The binder, an antibody Fv, covers a surface of strands and loops on a DUF7253 domain-containing protein, where aromatic side chains lie among basic ones.

Target: MARFYGIVGFGNTVEVRPGVMEDVIVEKPYYGDVLRPARSFEQGEKVISDVTASNRISVVADDYANENVFAIRFVEWKGVLWSVSNVEEQRPRLIFRLGEVYNGPRAPAPDSGDE

Starting design: VH: QVQLQQSGPGLVKPSGTLSLTCAVSGAYISDEVLSSWVRQSPGRGLEWIGGILFGIPTYYSPSLKSRVTMSVDQPKNQFSLHLTSVTAADTAVYYCAREDSDGEYWGQGTLVTVSS VL: DIQLTQSPSSLSVSVGDRVTITCRASQAIRFMLAWYQQKPGKAPKLLLYAASRLESGVPSRFSGSGSGTDFTLTISSLQPEDFATYYCQHDSLPTFFGGGTKVEIK

Predicted structure:
């Protein structure tokens, strides 16, 4: 049931020269699942949370993601970049709550070669 | 078992509005990640029409954008397609589709013919 | 807009044959490519997503490869139930489909 495979963007601020800071974006692919609120016909719950609160993506994190959790800027899903409004750690997973469409900087385009 | 049942008229007059509804059973529409409409014709093959992402009708095919509206009716657990100003070129089999955390589901298809 | 060009448009093959279908995107789409199977009178059925990942319940004789612009669907040993039309899809919003490849009995 791993229906998610997509890019996660990490923004790190680096000093490119004394007193000059620049955001460097690292993009890495991750596998996982797209999550919605745990509600079905069988549960009988009638109140639906607002849409933004229910839109979550779970990824299987590697060491890089776990070390850079506070640097996460966006998650790409269906070709759309989503800002991340909250990150929850549930090792070995990170769970991203999706926010608005992300319009910030991206990493330079990768090589067109294979991986 | 999740099922998608389509309904709507199979014949539409030129310049009219094509309207189709997709009823979801076995799951709540509010739990969908993506609901879509796709059509298929001999001349154009499979053509994606638009999608409702996280319950908001957000994305439309660039070629159909000016004529397409989609909507969600949560109380009835349904989503709908409206295509205005139809011509013979809009004659096709129309499918609804749903993606959720468990998989991808398709309606049975509806042949819509645009004819006088 | 992304254009997807499938080749060949049709194949005549026998049960047991290795079948290869290609899909070429007009610009790089990384891994956002899916493969569908469609039989007459039926809705398309997802086979693979993210270029190479099998959908649940899809037989392992189906495989996919490629990234960027050039993608391949392979059926390692064709079975009678595999005679169908196959479509590639740029799995994005907006979404685009290839023109299809009909695999029919020789």
């Amino acid at each position: 049931m791993a229906r998610f495979y997509g890019i996660v963007g990490f923004g790190n601020t680096v000093e490119v020269r004394p007193g000059v800071m620049e955001d460097v974006i690292v993009e890495k692919p991750y596998y996982g699942d797209v999550l919605r609120p745990a509600r079905s016909f069988e549960q009988g719950e009638k109140v639906i949370s607002d849409v933004t609160a229910s839109n979550r993506i779970s990824v299987v994190a590697d060491d890089y993601a776990n070390e850079n959790v506070f640097a996460i800027r966006f998650v790409e899903w269906k070709g759309v970049l989503w800002s991340v409004s909250n990150v929850e750690e549930q090792r070995p997973r990170l769970i991203f709550r999706l926010g608005e469409v992300y319009n910030g900087p991206r990493a330079p385009a990768p090589d067109s070669g294979d991986e | 078992q999740v099922q998608l049942q389509q309904s709507g008229p199979g014949l539409v007059k030129p310049s009219g509005t094509l309207s189709l509804t997709c009823a979801v059973s076995g799951a709540y529409i509010s739990d969908e990640v993506l609901s879509s409409w796709v059509r298929q014709s001999p001349g154009r093959g499979l053509e994606w029409i638009g999608g409702i992402l996280f319950g908001i009708p957000t994305y439309y095919s660039p070629s159909l954008k000016s004529r397409v509206t989609m909507s969600v009716d949560q109380p009835k657990n349904q989503f709908s397609l409206h295509l205005t100003s139809v011509t013979a070129a809009d004659t096709a089999v129309y499918y609804c589709a749903r993606e959720d955390s468990d998989g991808e589901y398709w309606g049975q298809g509806t042949l819509v013919t645009v004819s006088s | 807009d992304i254009q997807l060009t499938q080749s060949p448009s049709s194949l005549s093959v026998s049960v047991g044959d290795r079948v290869t279908i290609t899909c070429r995107a007009s610009q790089a789409i990384r891994f956002m490519l899916a493969w569908y199977q469609q039989k007459p009178g039926k809705a398309p059925k997802l086979l693979l997503y993210a270029a190479s990942r099998l959908e649940s319940g899809v037989p392992s004789r189906f495989s996919g490869s490629g990234s960027g612009t050039d993608f391949t669907l392979t059926i390692s040993s064709l079975q009678p139930e595999d005679f169908a039309t196959y479509y590639c899809q740029h799995d994005s919003l907006p979404t685009f489909f290839g023109g299809g490849t009909k695999v029919e009995i020789k």

Binder residues are marked heavy or light and numbered sequentially along each chain; unmarked residues are the target's. Every structure and every effect on binding here is computed, not measured.

## Heavy 59

Heavy Y59→F removes the hydroxyl from a CDR-H2 ring resting on V80. Is the predicted effect beneficial, detrimental or neutral?

Result: Neutral. Phenylalanine keeps the V80 contact, so the hydroxyl seems dispensable. The starting design remains the current lead.

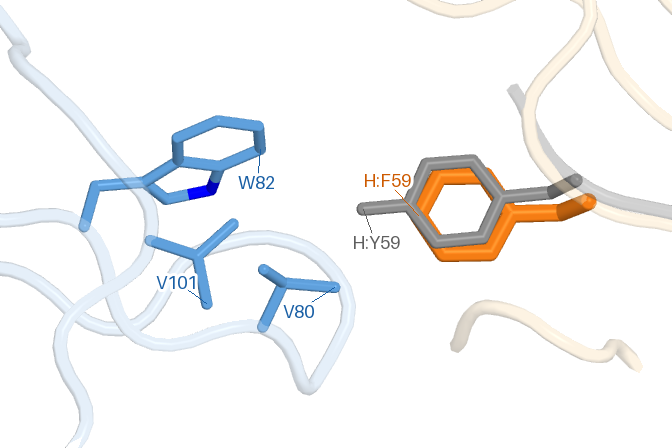
Heavy Y59→F near V80 and W82, with the old side chain gray, the new orange and target residues blue. Here and below, any dashes link polar atoms that lie close in one sampled model; the text follows the consensus of the predictions, so the two can differ.

## Heavy 30 and 102, light 53

Heavy S30→F replaces a hydrogen-bond partner of R39, heavy D102→T a residue grazing M1, and light R53→N one lying against Y31. Is this candidate predicted to bind worse than the current lead?

Result: No, comparably, so it is not kept. The R39 bond goes, while light N53 hydrogen-bonds to Y31, perhaps compensating.

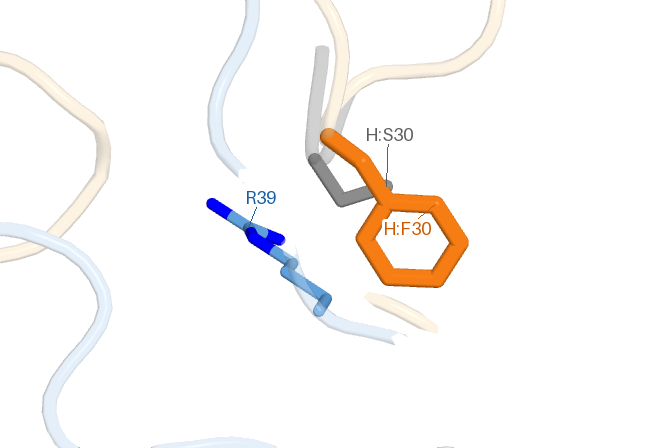
Heavy S30→F near R39, with the old binder laid onto the new pose.

## Heavy 54

Heavy F54→L shrinks a CDR-H2 side chain nestled among N55, W77, W82 and L98. How does predicted affinity respond?

Result: It falls sharply, and the change is dropped. No reliable binding arrangement emerges. With these neighbours, leucine may fill the hydrophobic patch too poorly.

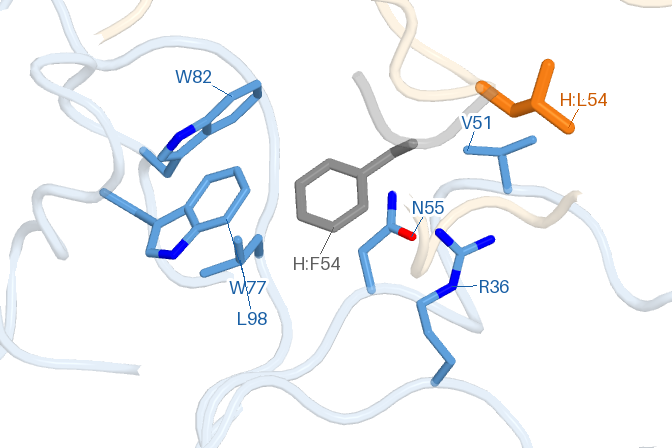
Heavy F54→L near N55, W77, W82 and L98, laid onto the earlier design's pose.

## Heavy 29

Heavy I29→V trims a CDR-H1 residue with no lasting target contact. Gain, loss or wash?

Result: A predicted gain, and this becomes the current lead. Valine makes no steady contact either, but heavy P57 now meets W82. The effect may be indirect, through loop shape.

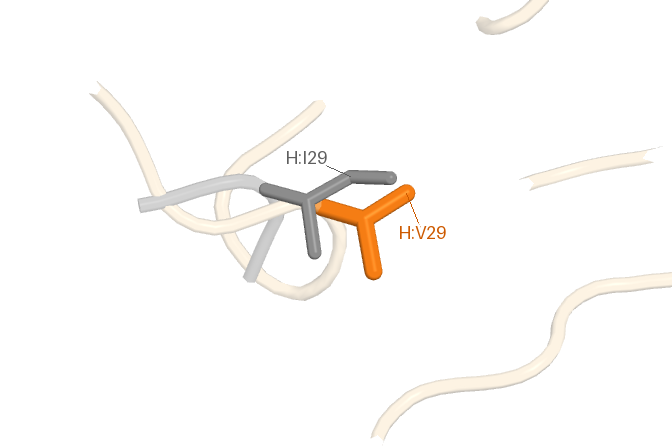
Heavy I29→V, with no target residue close enough to draw.

## Light 49

Light Y49→W enlarges a framework ring lying against R3. Which label fits: beneficial, detrimental or neutral?

Result: Neutral in the prediction, so tyrosine stays. Tryptophan also reaches F4 and Y5, but heavy S101 loses its backbone bond to A2 and light R53 leaves Y5, plausibly an even trade.

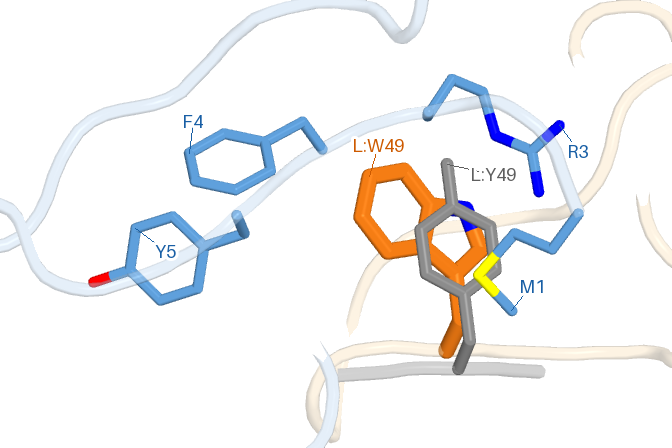
Light Y49→W beside R3, F4 and Y5.

## Heavy 30, 101 and 102

Heavy S30→A removes the hydroxyl bonded to R39. Heavy S101→N alters a residue that touches R36 and bonds to A2 backbone to backbone, and heavy D102→S removes a salt bridge to R36. Should we expect worse binding?

Result: No, about the same is predicted, and the current lead stands. The backbones of heavy A30 and heavy E32 bond to R36, and that of heavy N101 to M1, possibly replacing what is lost.

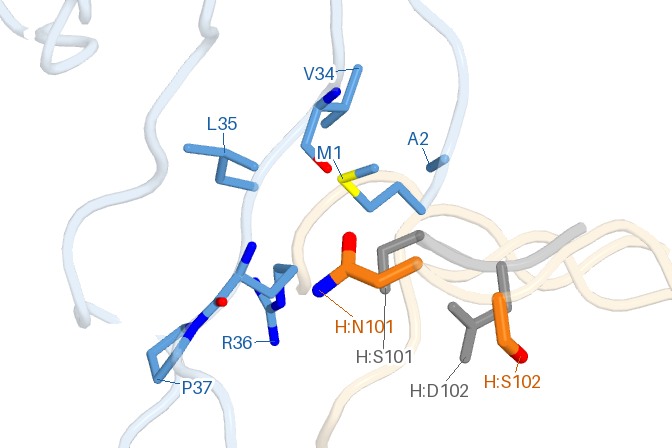
Heavy S101→N and heavy D102→S near M1, A2 and R36.

## Heavy 33 and 54, light 92

Heavy V33→S alters a contact with W77, and heavy F54→K the ring among N55, W77, W82 and L98. Light S92→Y replaces a serine bonded to the K78 backbone. What happens to predicted affinity?

Result: It drops steeply, and the candidate is discarded. It has no dependable pose. Polar and charged groups probably suit the tryptophan patch badly, though no single change can be blamed.

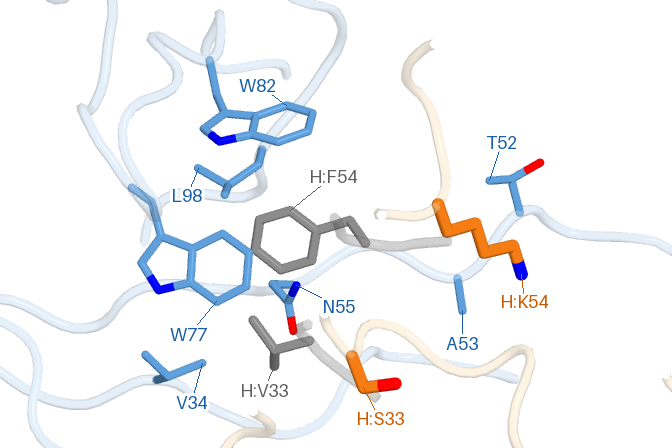
Heavy F54→K and heavy V33→S near V34, W77 and W82.

## Heavy 57, light 32 and 55

Heavy P57→L alters a contact with W82, light M32→Y replaces a residue just brushing E76 and G79, and light E55→Q removes a salt bridge to R3. A quick check: gain, loss or wash?

Result: A computed gain, and all three changes carry forward. Light Y32 lies against G6 and E76, hydrogen-bonding to E76 and the I7 backbone. Heavy L57 stays on W82, while light Q55 lets go of R3. The tyrosine's snug fit is a likely contributor, but it is not tested alone.

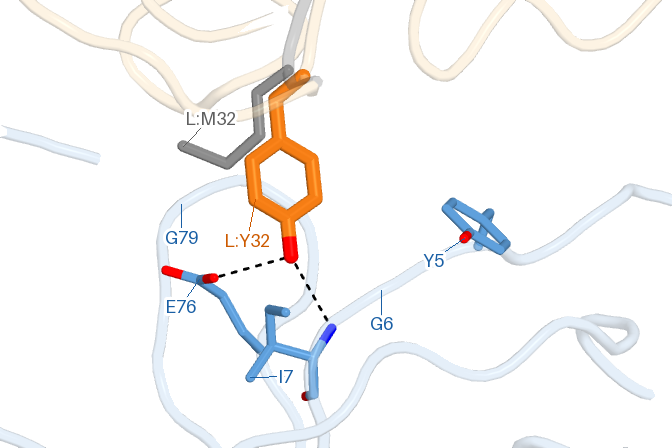
Light M32→Y near G6, I7 and E76.

## Light 32, 49 and 91

Light Y32→F removes the hydroxyl from the residue bonded to I7 and E76. Light Y49→H shrinks the ring on R3, and light D91→Y removes a salt bridge to K78. Beneficial, detrimental or neutral?

Result: Strongly detrimental by prediction, so none is kept. No trustworthy pose is found. Stripping polar anchors from E76 and K78 together may be too costly.

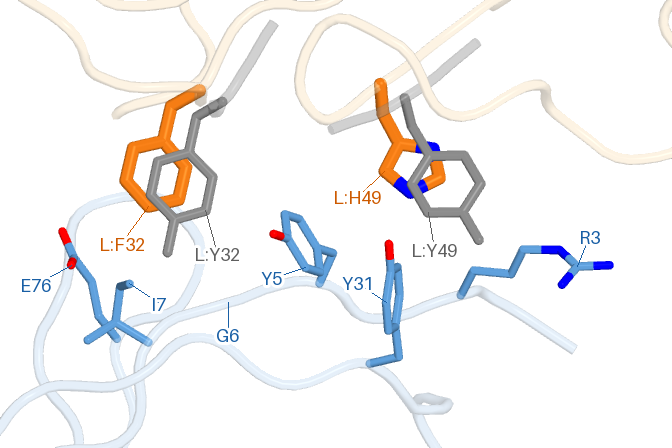
Light Y32→F and light Y49→H near R3, I7 and E76.

## Heavy 33 and 54, light 30

Heavy V33→L enlarges a contact with V34 and W77, while heavy F54→L shrinks the side chain on N55, W77 and L98. Light R30→S removes an arginine paired with E76 but close to the like-charged R106. Is this candidate worse than the current lead?

Result: No, it is predicted to bind better and takes over. The pose shifts: heavy L33 holds V34 and W77, heavy L54 meets N55, W77 and W82, and light F31 gains Y31. Heavy F54→L alone fared badly earlier, so context evidently matters. The larger heavy L33 may complement it, and light S30 may relieve repulsion.

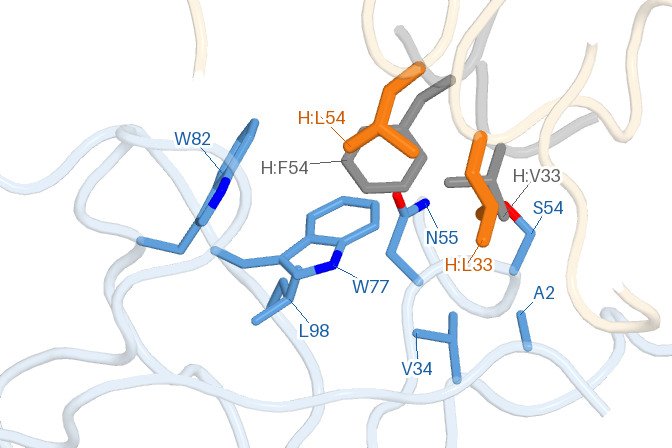
Heavy F54→L and heavy V33→L near V34, N55, W77 and W82.

## Heavy 28, light 53 and 92

Heavy Y28→S alters a residue now without steady contact, light R53→L one against Y31, and light S92→V one skimming K78 and G79. Which way does predicted affinity move?

Result: Down, so the current lead stays. Light L53 adds Y5 and light V92 settles against K78 and G79, but light F31 loses Y31 and light Y32 loses packing with Y5 and I7. The new contacts may displace more useful ones.

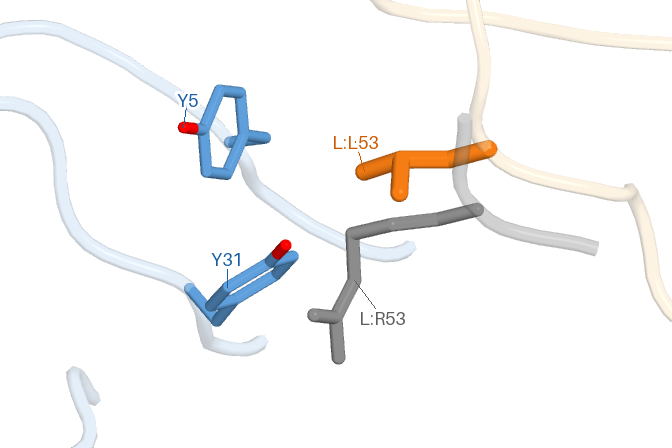
Light R53→L beside Y5 and Y31.

## Heavy 56

Heavy I56→E puts a charge at a CDR-H2 position with no stable target contact. Gain, loss or wash?

Result: A predicted wash, and it is not adopted. Glutamate also stays clear of the target, presumably in solvent. Heavy Y28 picks up F41, E42 and V47 without evident benefit.

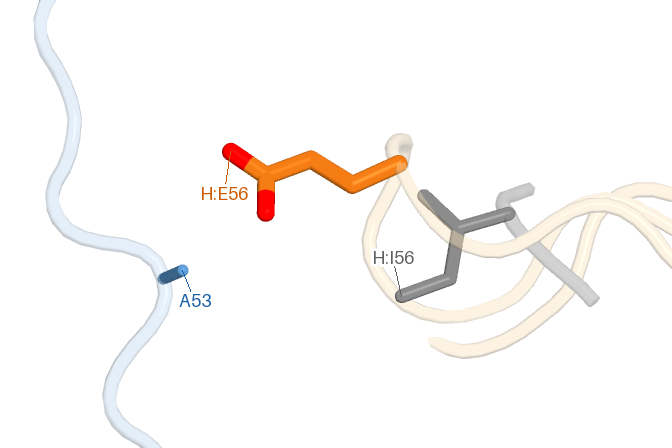
Heavy I56→E near A53.

## Heavy 33 and 54, light 32

Heavy L33→I reshapes the contact with V34 and W77, and heavy L54→F restores a ring by N55, W77 and W82. Light Y32→F alters the residue bonded to I7 and E76. Which label applies?

Result: Detrimental in the model, and the candidate is set aside. Both heavy residues keep their partners, though heavy L53 loses K78. Light F32 still lies on Y5, G6 and I7 but makes neither hydrogen bond, making the missing hydroxyl the likeliest cause.

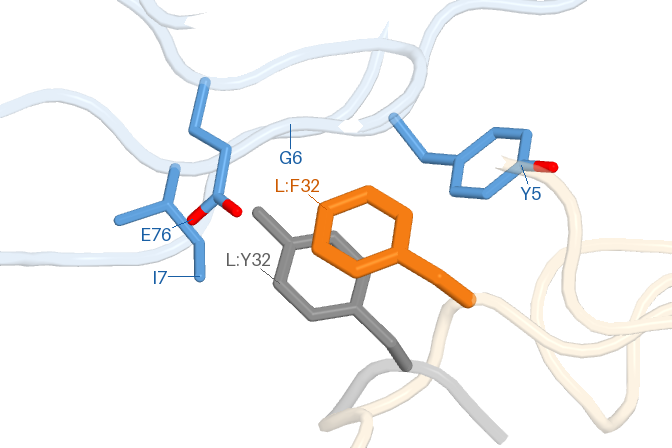
Light Y32→F near Y5, G6, I7 and E76.

## Heavy 101

Heavy S101→N lengthens the CDR-H3 residue that touches R36 and bonds to the A2 backbone. Is predicted binding worse?

Result: No, it is comparable, and serine stays. Asparagine adds bonds to the backbones of M1, V34 and L35, while heavy D102 loses its bond to M1. New hydrogen bonds may only repay the cost of displacing water.

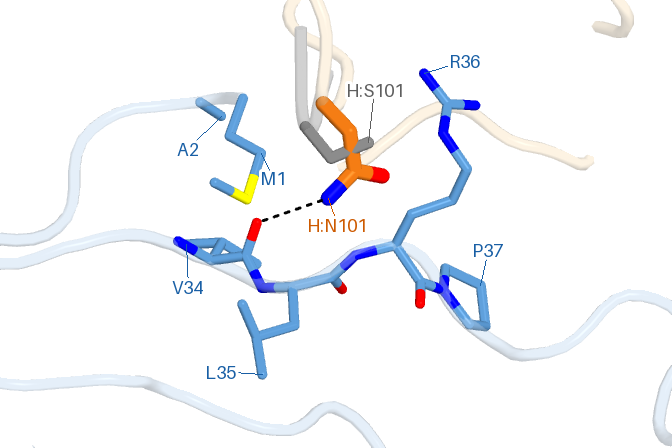
Heavy S101→N near M1, A2, V34, L35 and R36.

## Heavy 53 and 101, light 56

Heavy L53→E charges a side chain against W77 and K78. Heavy S101→V alters the contact with A2 and R36, and light S56→W enlarges a residue grazing R3. How does predicted affinity change?

Result: It falls a long way, and the current lead stands. The pose moves, heavy V101 scarcely reaches A2, and light W56 finds no steady partner. Heavy E53 only brushes W77, which heavy L33 and heavy L54 both lose. A charge may disrupt this hydrophobic cluster, though the changes are not separated.

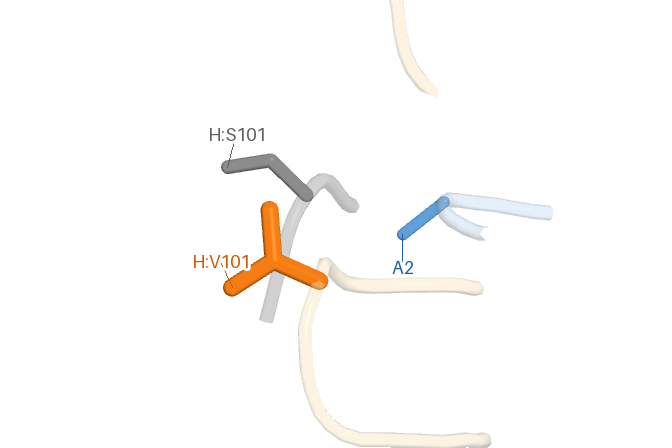
Heavy S101→V near A2, with the old binder laid onto the new pose.

## What this target wants

The best design carries heavy I29→V, V33→L, F54→L and P57→L, with light R30→S, M32→Y and E55→Q. It is predicted to bind far better than the start, with a confidently modelled interface.

Final design: VH: QVQLQQSGPGLVKPSGTLSLTCAVSGAYVSDELLSSWVRQSPGRGLEWIGGILLGILTYYSPSLKSRVTMSVDQPKNQFSLHLTSVTAADTAVYYCAREDSDGEYWGQGTLVTVSS VL: DIQLTQSPSSLSVSVGDRVTITCRASQAISFYLAWYQQKPGKAPKLLLYAASRLQSGVPSRFSGSGSGTDFTLTISSLQPEDFATYYCQHDSLPTFFGGGTKVEIK

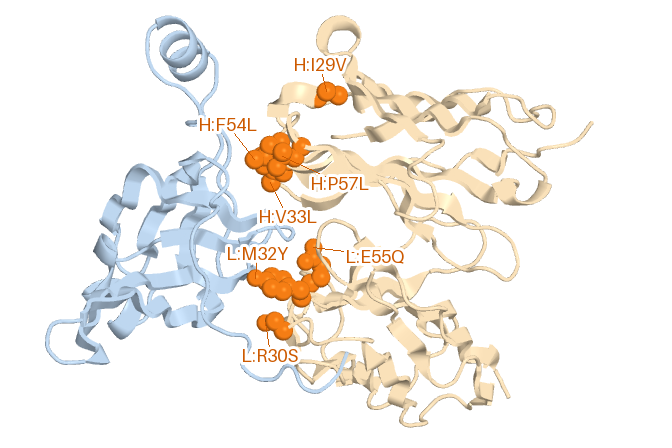
The final complex, with the target pale blue, the binder pale orange and side chains differing from the start as orange spheres.

The predictions favor hydrophobic side chains over W77 and W82, here leucines at heavy 33, 53, 54 and 57, chosen as a set. They favor aromatics along the Y5 strand: light F31, and light Y32 with its hydrogen bonds to I7 and E76. Heavy E99 and light D91 supply acidic partners for K78, whose backbone pairs with light L93, while heavy S101 and D102 hold the target's N-terminus and R36.

Heavy 30, 56 and 59 appear tolerant, and extra contacts alone promise little. The predictions argue against charge at heavy 53 or 54, loss of the light Y32 hydroxyl and replacement of light D91, although each of these warnings comes from candidates with several changes.